A phenylalanine on one helix of the target, an ArsR family transcriptional regulator from Treponema, offers its ring beside a patch of leucine, isoleucine and methionine side chains. A helical minibinder of 73 residues is modelled against this patch and its charged rim. All the structures and binding effects described here come from computer prediction, not from laboratory measurement.

Target sequence: MSNKIDPVKLEQAQYEFKVCVPIFIALGDTTRQKICLDLAAAGTEGINVADLSGKTILSRPAISHHLKVLKDCGIVEPIKKGTQIFYRLRLKDSLVPMKKLIDTVEEILSEENSAEEP

Starting binder sequence: SKKEELIKKVEEFAEELKELAEEKGDEDGKKAVKVVQIILEKLKEEEGDSDEVIKILQSAFNFLFYFYLYLLQ

The binder's third helix lies across that phenylalanine, Phe24, and the target's Leu27, Leu95 and Met98. Its second helix meets the target's charged Lys99, Asp103, Glu106 and Glu112. Each round mutates the reference, meaning the best design so far, and is judged against it.

## Round 1

What does K34Y do in the binder's second helix?

The ranking hardly moves, and the mutation is not kept. The binder's Lys34 forms a salt bridge with target Glu106, whereas tyrosine rests against that same glutamate. The two kinds of contact appear to be worth about the same here.

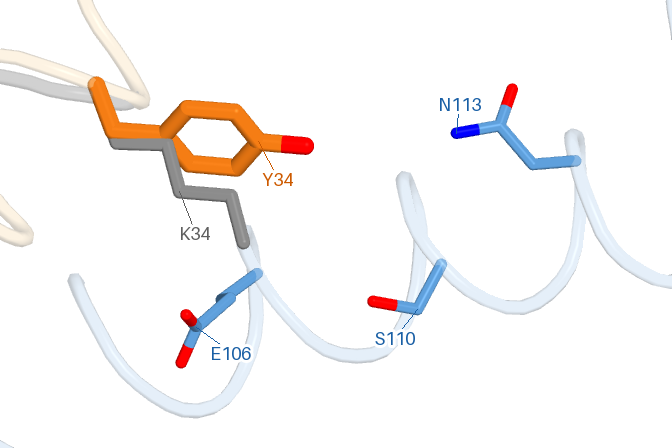
K34Y near target Glu106, Ser110 and Asn113, with the old side chain in gray, the new one in orange and target residues in blue. Throughout, dashed lines are the polar contacts of just the one model drawn; only those that persist from model to model count as bonds in the text.

## Round 2

How does the design respond to Y66Q in the third helix?

The modelled interaction gets much weaker, so tyrosine stays. Its ring sits among target Ile23, Leu27, Leu91, Leu95 and Met98, with hydrogen bonds to Ser94 and the nearby backbone. Glutamine still bonds to Ser94 but no longer reaches Ile23 or Leu91. A polar amide is probably a poor match for so greasy a pocket.

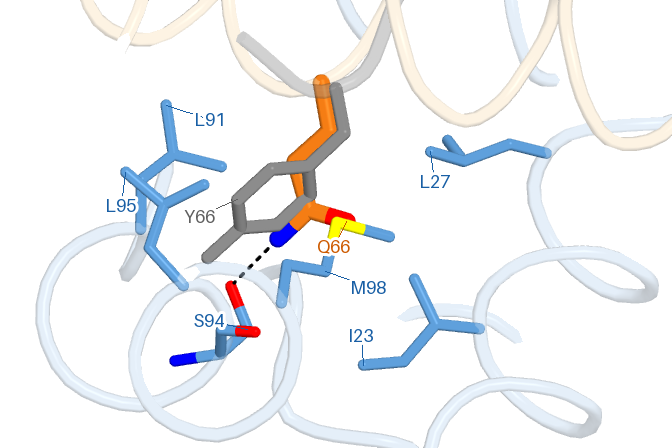
Y66Q among target Ile23, Leu27, Leu91, Ser94, Leu95 and Met98.

## Round 3

What follows from F65E, one position earlier?

This mutation is expected to reduce affinity and is dropped. The binder's Phe65 covers target Leu27, Gln33 and Leu37, while glutamate touches only Gln33. Binder Tyr68 also loses target Leu37, and binder Leu69 loses target Leu89, suggesting that this stretch needs nonpolar cover.

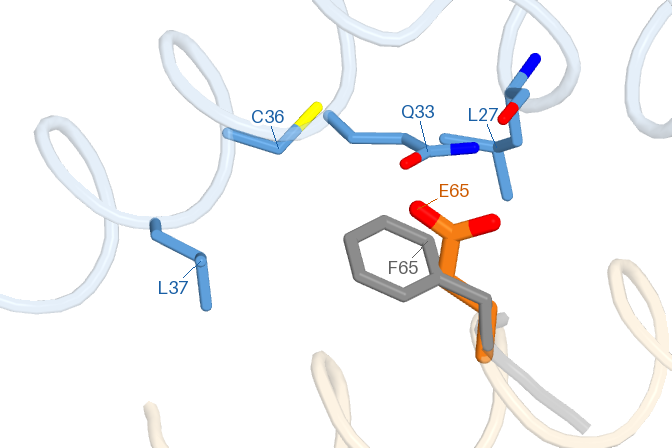
F65E beside target Leu27, Gln33, Cys36 and Leu37.

## Round 4

Where does F63T, also in the third helix, leave the design?

It ranks higher and becomes the reference. Threonine gives up the old ring's contact with target Phe24 but keeps Met98 and Ile102, and binder Leu69 now reaches target Leu37. The smaller side chain may let the helix settle more comfortably.

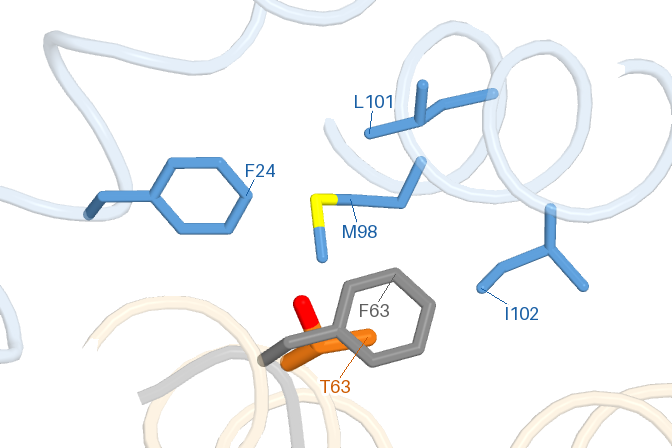
F63T with target Phe24, Met98, Leu101 and Ile102.

## Round 5

What happens with D28G+L69A+Y70K, spread over the second and third helices?

The variant ranks far lower and is discarded. It cannot be placed reliably on the target, so only the old contacts offer clues. Binder Asp28 pairs with target Lys99, while binder Leu69 and Tyr70 together cover target Cys36, Leu37, Leu89, Leu91 and Leu95. Losing any of these could matter, as could glycine's tendency to loosen a helix.

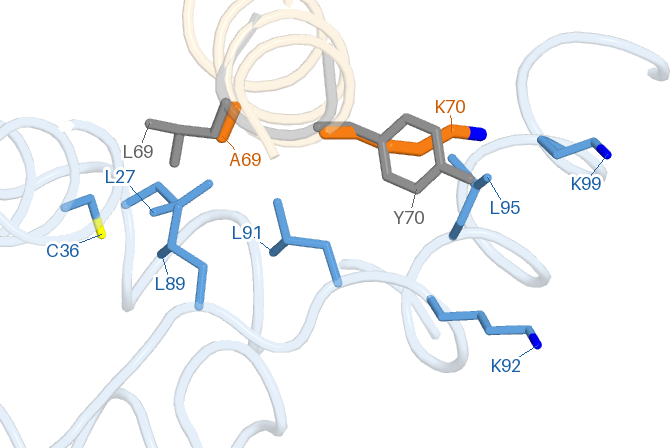
L69A+Y70K, overlaid on the earlier design's pose, near target Cys36, Leu89, Leu91 and Leu95.

## Round 6

How does Y70S fare near the end of the third helix?

It is expected to hurt, and the reference stands. Tyrosine lies against target Leu91 and Leu95, but the short serine reaches only Leu95. Binder Tyr66 also loses its hydrogen bond to the target's Leu91 backbone, and binder Tyr68 leaves target Leu37. Looser packing at this end is a likely cause.

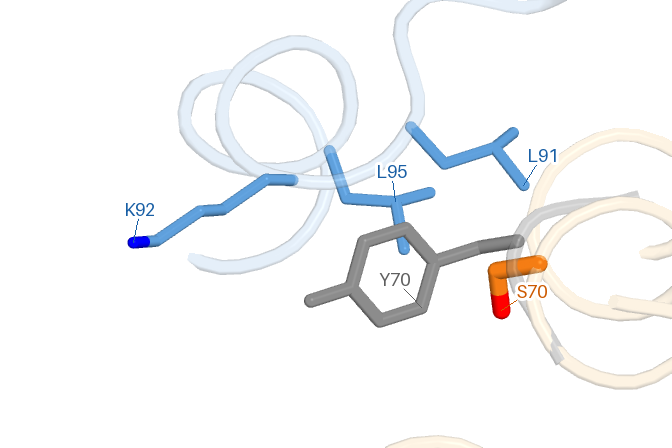
Y70S next to target Leu91, Lys92 and Leu95.

## Round 7

What is the effect of N62E in the third helix?

The modelled interaction gets stronger, and the mutation joins F63T in the reference. Asparagine touches target Phe24 and hydrogen bonds to its backbone. Glutamate forgoes that bond but extends along Phe24, Leu27 and Gly28. Further along, binder Leu69 trades target Leu37 for Leu91, whose backbone gains a hydrogen bond with binder Gln73. The broader fit, the new charge or both may be responsible.

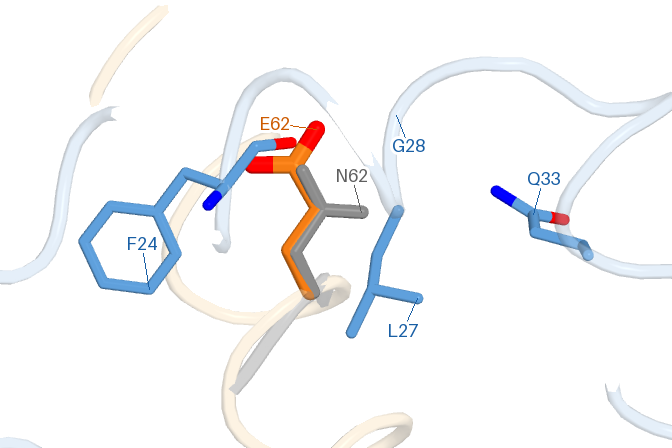
N62E alongside target Phe24, Leu27, Gly28 and Gln33.

## Round 8

What comes of L69I, which shifts a side-chain branch in the third helix?

Predicted affinity is essentially unchanged, so leucine remains. Both isomers contact target Cys36, Leu89 and Leu91, which suggests that either shape serves. Binder Gln73 loses its hold on target Leu91 with no evident net cost.

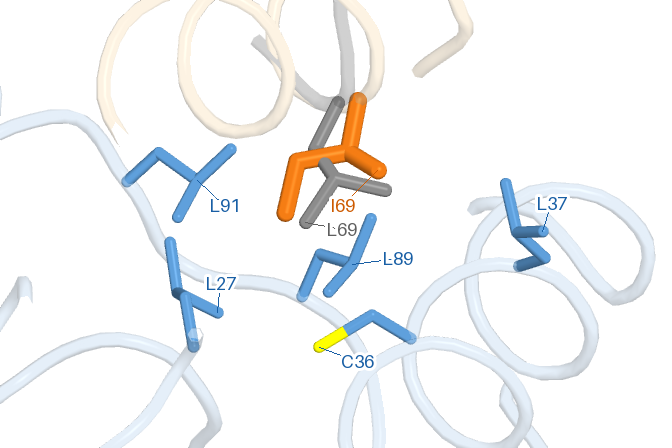
L69I among target Leu27, Cys36, Leu37, Leu89 and Leu91.

## Round 9

How does K42H+Y66Q+F67V, involving both interface helices, compare with the reference?

It ranks far lower, has no dependable bound arrangement, and is set aside. In the reference, binder Lys42 forms a salt bridge with target Glu112, and binder Phe67 presses on target Leu95, Met98 and Ile102. Given round 2, Y66Q could be enough to explain the fall, so the effects of the other mutations stay unknown.

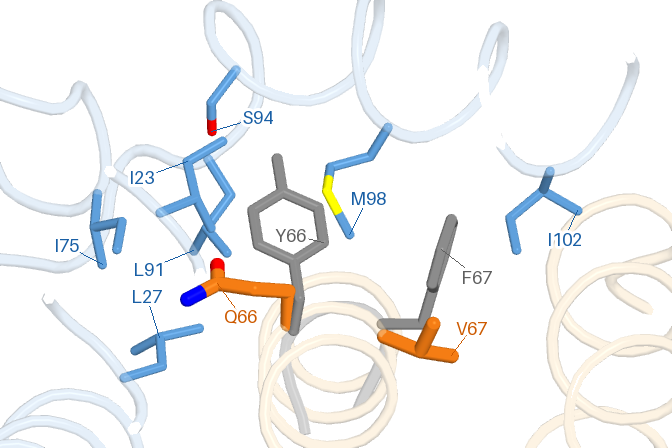
Y66Q+F67V, superimposed on the earlier design's pose, with target Leu27, Leu91, Ser94, Met98 and Ile102.

## Round 10

What do the conservative swaps D28E+I39L+F61Y do across the same two helices?

They leave the ranking about level and are not adopted. Binder Glu28 still touches target Lys99 but without the salt bridge, binder Leu39 picks up target Glu116, and either ring at binder position 61 only grazes target Gln33. The bridge from binder Lys42 to target Glu112 also disappears. These rim charge pairs may contribute little, or gains and losses may cancel.

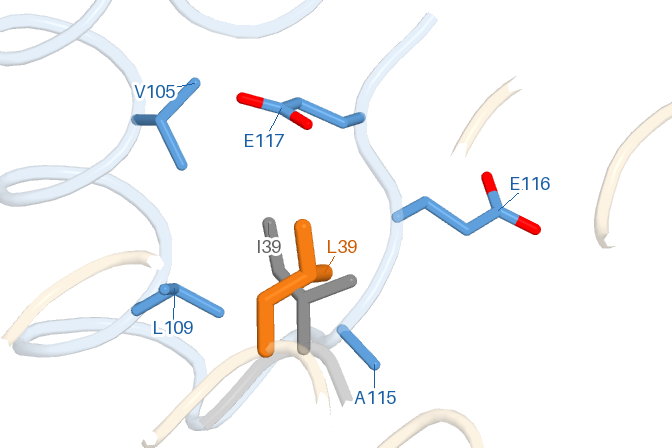
I39L near target Val105, Leu109, Glu116 and Glu117.

## Round 11

What results from S59R+Y66L+Y70S, all in the third helix?

The combination is expected to enhance affinity, and all three mutations enter the reference. Where binder Ser59 touches only target Phe17, arginine spans Phe17 and Phe24, and its long chain and flat charged tip are well suited to aromatic rings. Binder Leu66 lacks the tyrosine's hydrogen bonds and its reach to target Ile23 and Leu91, but keeps nonpolar cover on Leu27, Leu95 and Met98.

Binder Ser70 again touches only target Leu95. Since Y70S alone ranks lower in round 6, it may simply be carried along here, but no single mutation can be given the credit.

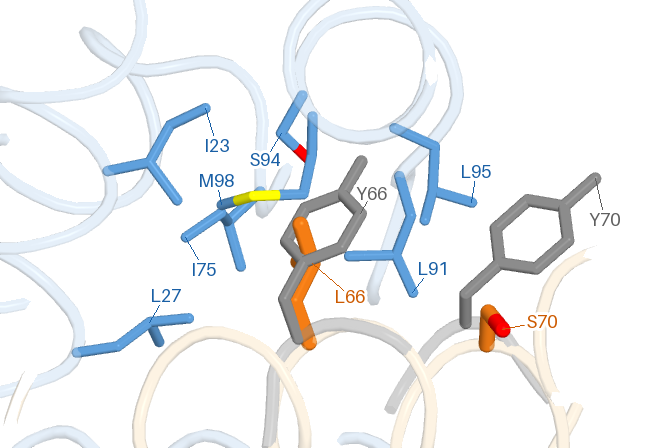
Y66L+Y70S with target Ile23, Leu27, Leu91, Ser94, Leu95 and Met98.

## Round 12

What does E62K, a charge reversal in the third helix, bring?

The modelled interaction gets much weaker, and glutamate is retained. Lysine meets the same target residues, Phe24, Leu27 and Gly28, and even hydrogen bonds to the Phe24 backbone, so the local contacts do not explain the drop. Binder Leu66, Phe67 and Leu69 do lose target Ser94, Leu95 and Leu89, respectively. Taken with round 7, the result suggests a preference for negative charge, although no salt bridge is seen.

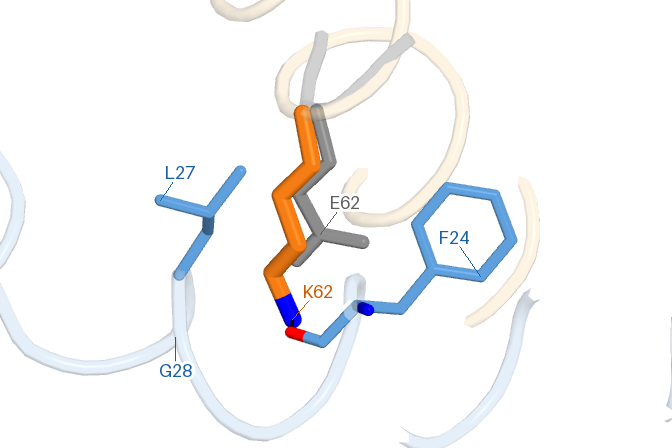
E62K against target Phe24, Leu27 and Gly28.

## Round 13

How does F61A+F65Y+Q73Y, in the third helix and the binder's tail, turn out?

It is expected to hurt greatly and is left behind, with no trustworthy placement on the target. In the reference, binder Phe61 is marginal to the interface, binder Gln73 touches target Leu89, and binder Phe65 fits against target Leu27, Gln33, Cys36 and Leu37. An added hydroxyl in that last site is a plausible culprit, though it is not tested alone.

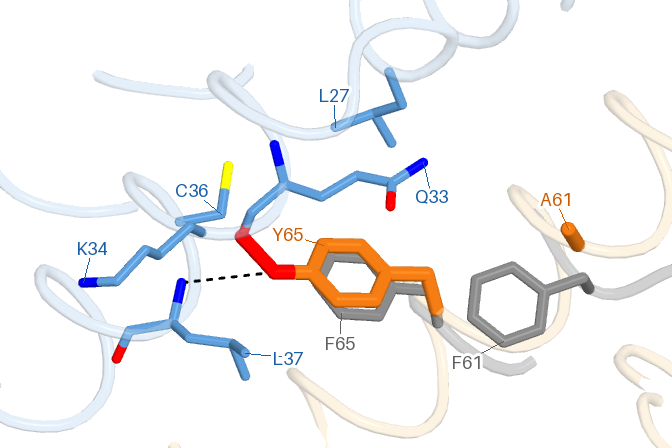
F61A+F65Y near target Leu27, Gln33, Cys36 and Leu37.

## Round 14

What happens when E46Q removes a charge from a binder loop?

The modelled interaction holds steady, and the reference is unchanged. Neither glutamate nor glutamine makes lasting contact with the target, which probably explains the indifference.

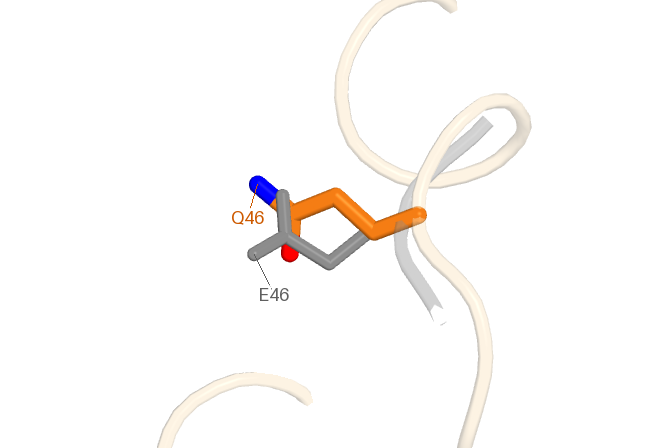
E46Q, with no target residue near enough to be drawn.

## Round 15

Where does K34Q+E62K+L66F, on the second and third helices, rank?

It falls far lower and is rejected, and its bound position is too uncertain to reveal new contacts. The mutations remove the binder charge that pairs with target Glu106, repeat the reversal of round 12, and enlarge the side chain facing target Leu95 and Met98. E62K could account for the loss, so this says little about phenylalanine at binder position 66.

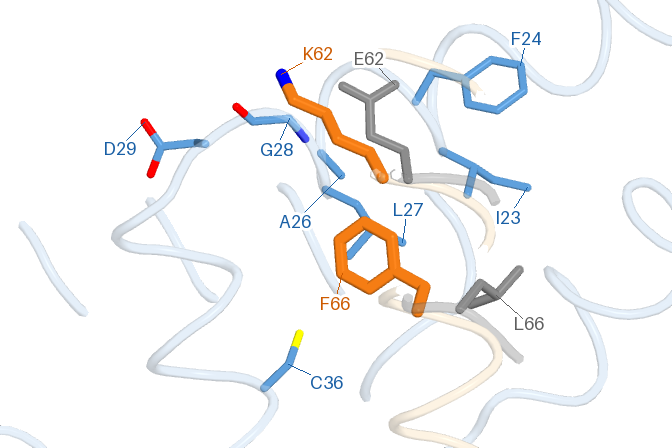
E62K+L66F, mapped onto the earlier design's pose, near target Ile23, Phe24, Leu27, Gly28 and Asp29.

## Round 16

What does E46Q+V53Q+K55F do in the loop and the early third helix?

Expected affinity stays about the same, and none of the mutations is carried forward. Binder positions 46 and 53 have no persistent target contact before or after. Binder Phe55 newly meets target Phe17, but this peripheral contact brings the combination no clear benefit.

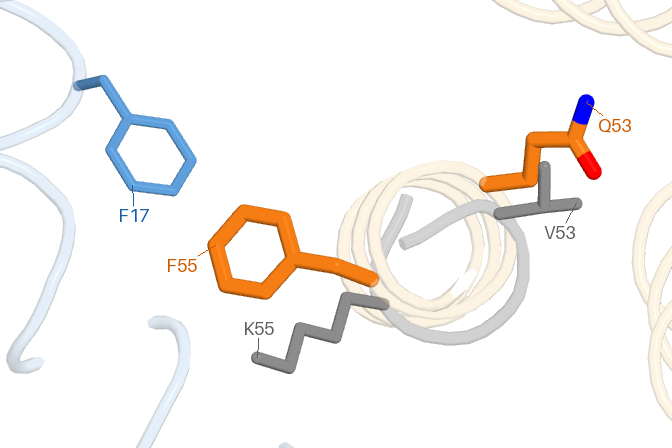
V53Q+K55F with target Phe17.

## Round 17

How does the third helix take R59F+E62N+L66Y?

The set is expected to reduce affinity sharply, so the reference holds. Binder Phe59 still touches target Phe17 and Phe24. Binder Asn62 regains its bond to the target's Phe24 backbone but loses Gly28, and binder Tyr66 again reaches target Ile23 and Leu91, while binder Ser70 loses target Leu95. The contacts remain extensive and do not explain so large a fall. Round 7 suggests that removing binder Glu62 contributes.

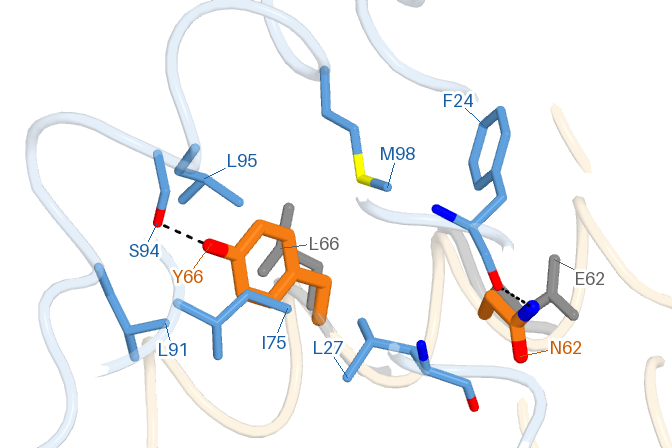
E62N+L66Y among target Phe24, Leu27, Leu91, Ser94, Leu95 and Met98.

## Which design comes out on top?

The design from round 11, carrying S59R+N62E+F63T+Y66L+Y70S, is the best overall. It ranks far higher than the starting binder, and its interface is predicted with confidence.

Final binder sequence: SKKEELIKKVEEFAEELKELAEEKGDEDGKKAVKVVQIILEKLKEEEGDSDEVIKILQRAFETLFLFYLSLLQ

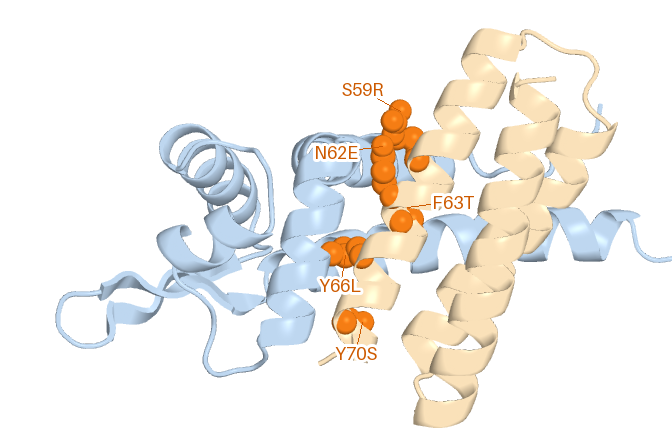
The whole final complex, with the target in pale blue, the binder in pale orange and side chains that differ from the start as orange spheres.

## What does this target want from a binder?

The predictions favor a helix that lays nonpolar side chains across the target's hydrophobic patch. Binder Phe65 covers target Leu27, Cys36 and Leu37, binder Leu66 and Phe67 cover target Leu95 and Met98, and leucine or isoleucine at binder position 69 meets target Leu89. More bulk is not always favored: threonine outranks phenylalanine at binder position 63, and leucine can replace tyrosine at 66, at least alongside Arg59 and Ser70.

Near target Phe24, the predictions prefer glutamate at binder position 62. Arginine at 59 belongs to the best combination, though its own share is unknown. The second helix adds salt bridges along the rim, where some substitutions appear to be tolerated.

The clearest things to avoid in the binder are lysine at 62, glutamate at 65 and glutamine at 66. Shortening Tyr70 to serine is also expected to hurt when done alone beside Tyr66. Extra hydrogen bonds or contacts do not reliably raise the ranking, and the predictions seem to favor matching each side chain's polarity, charge and size to its place.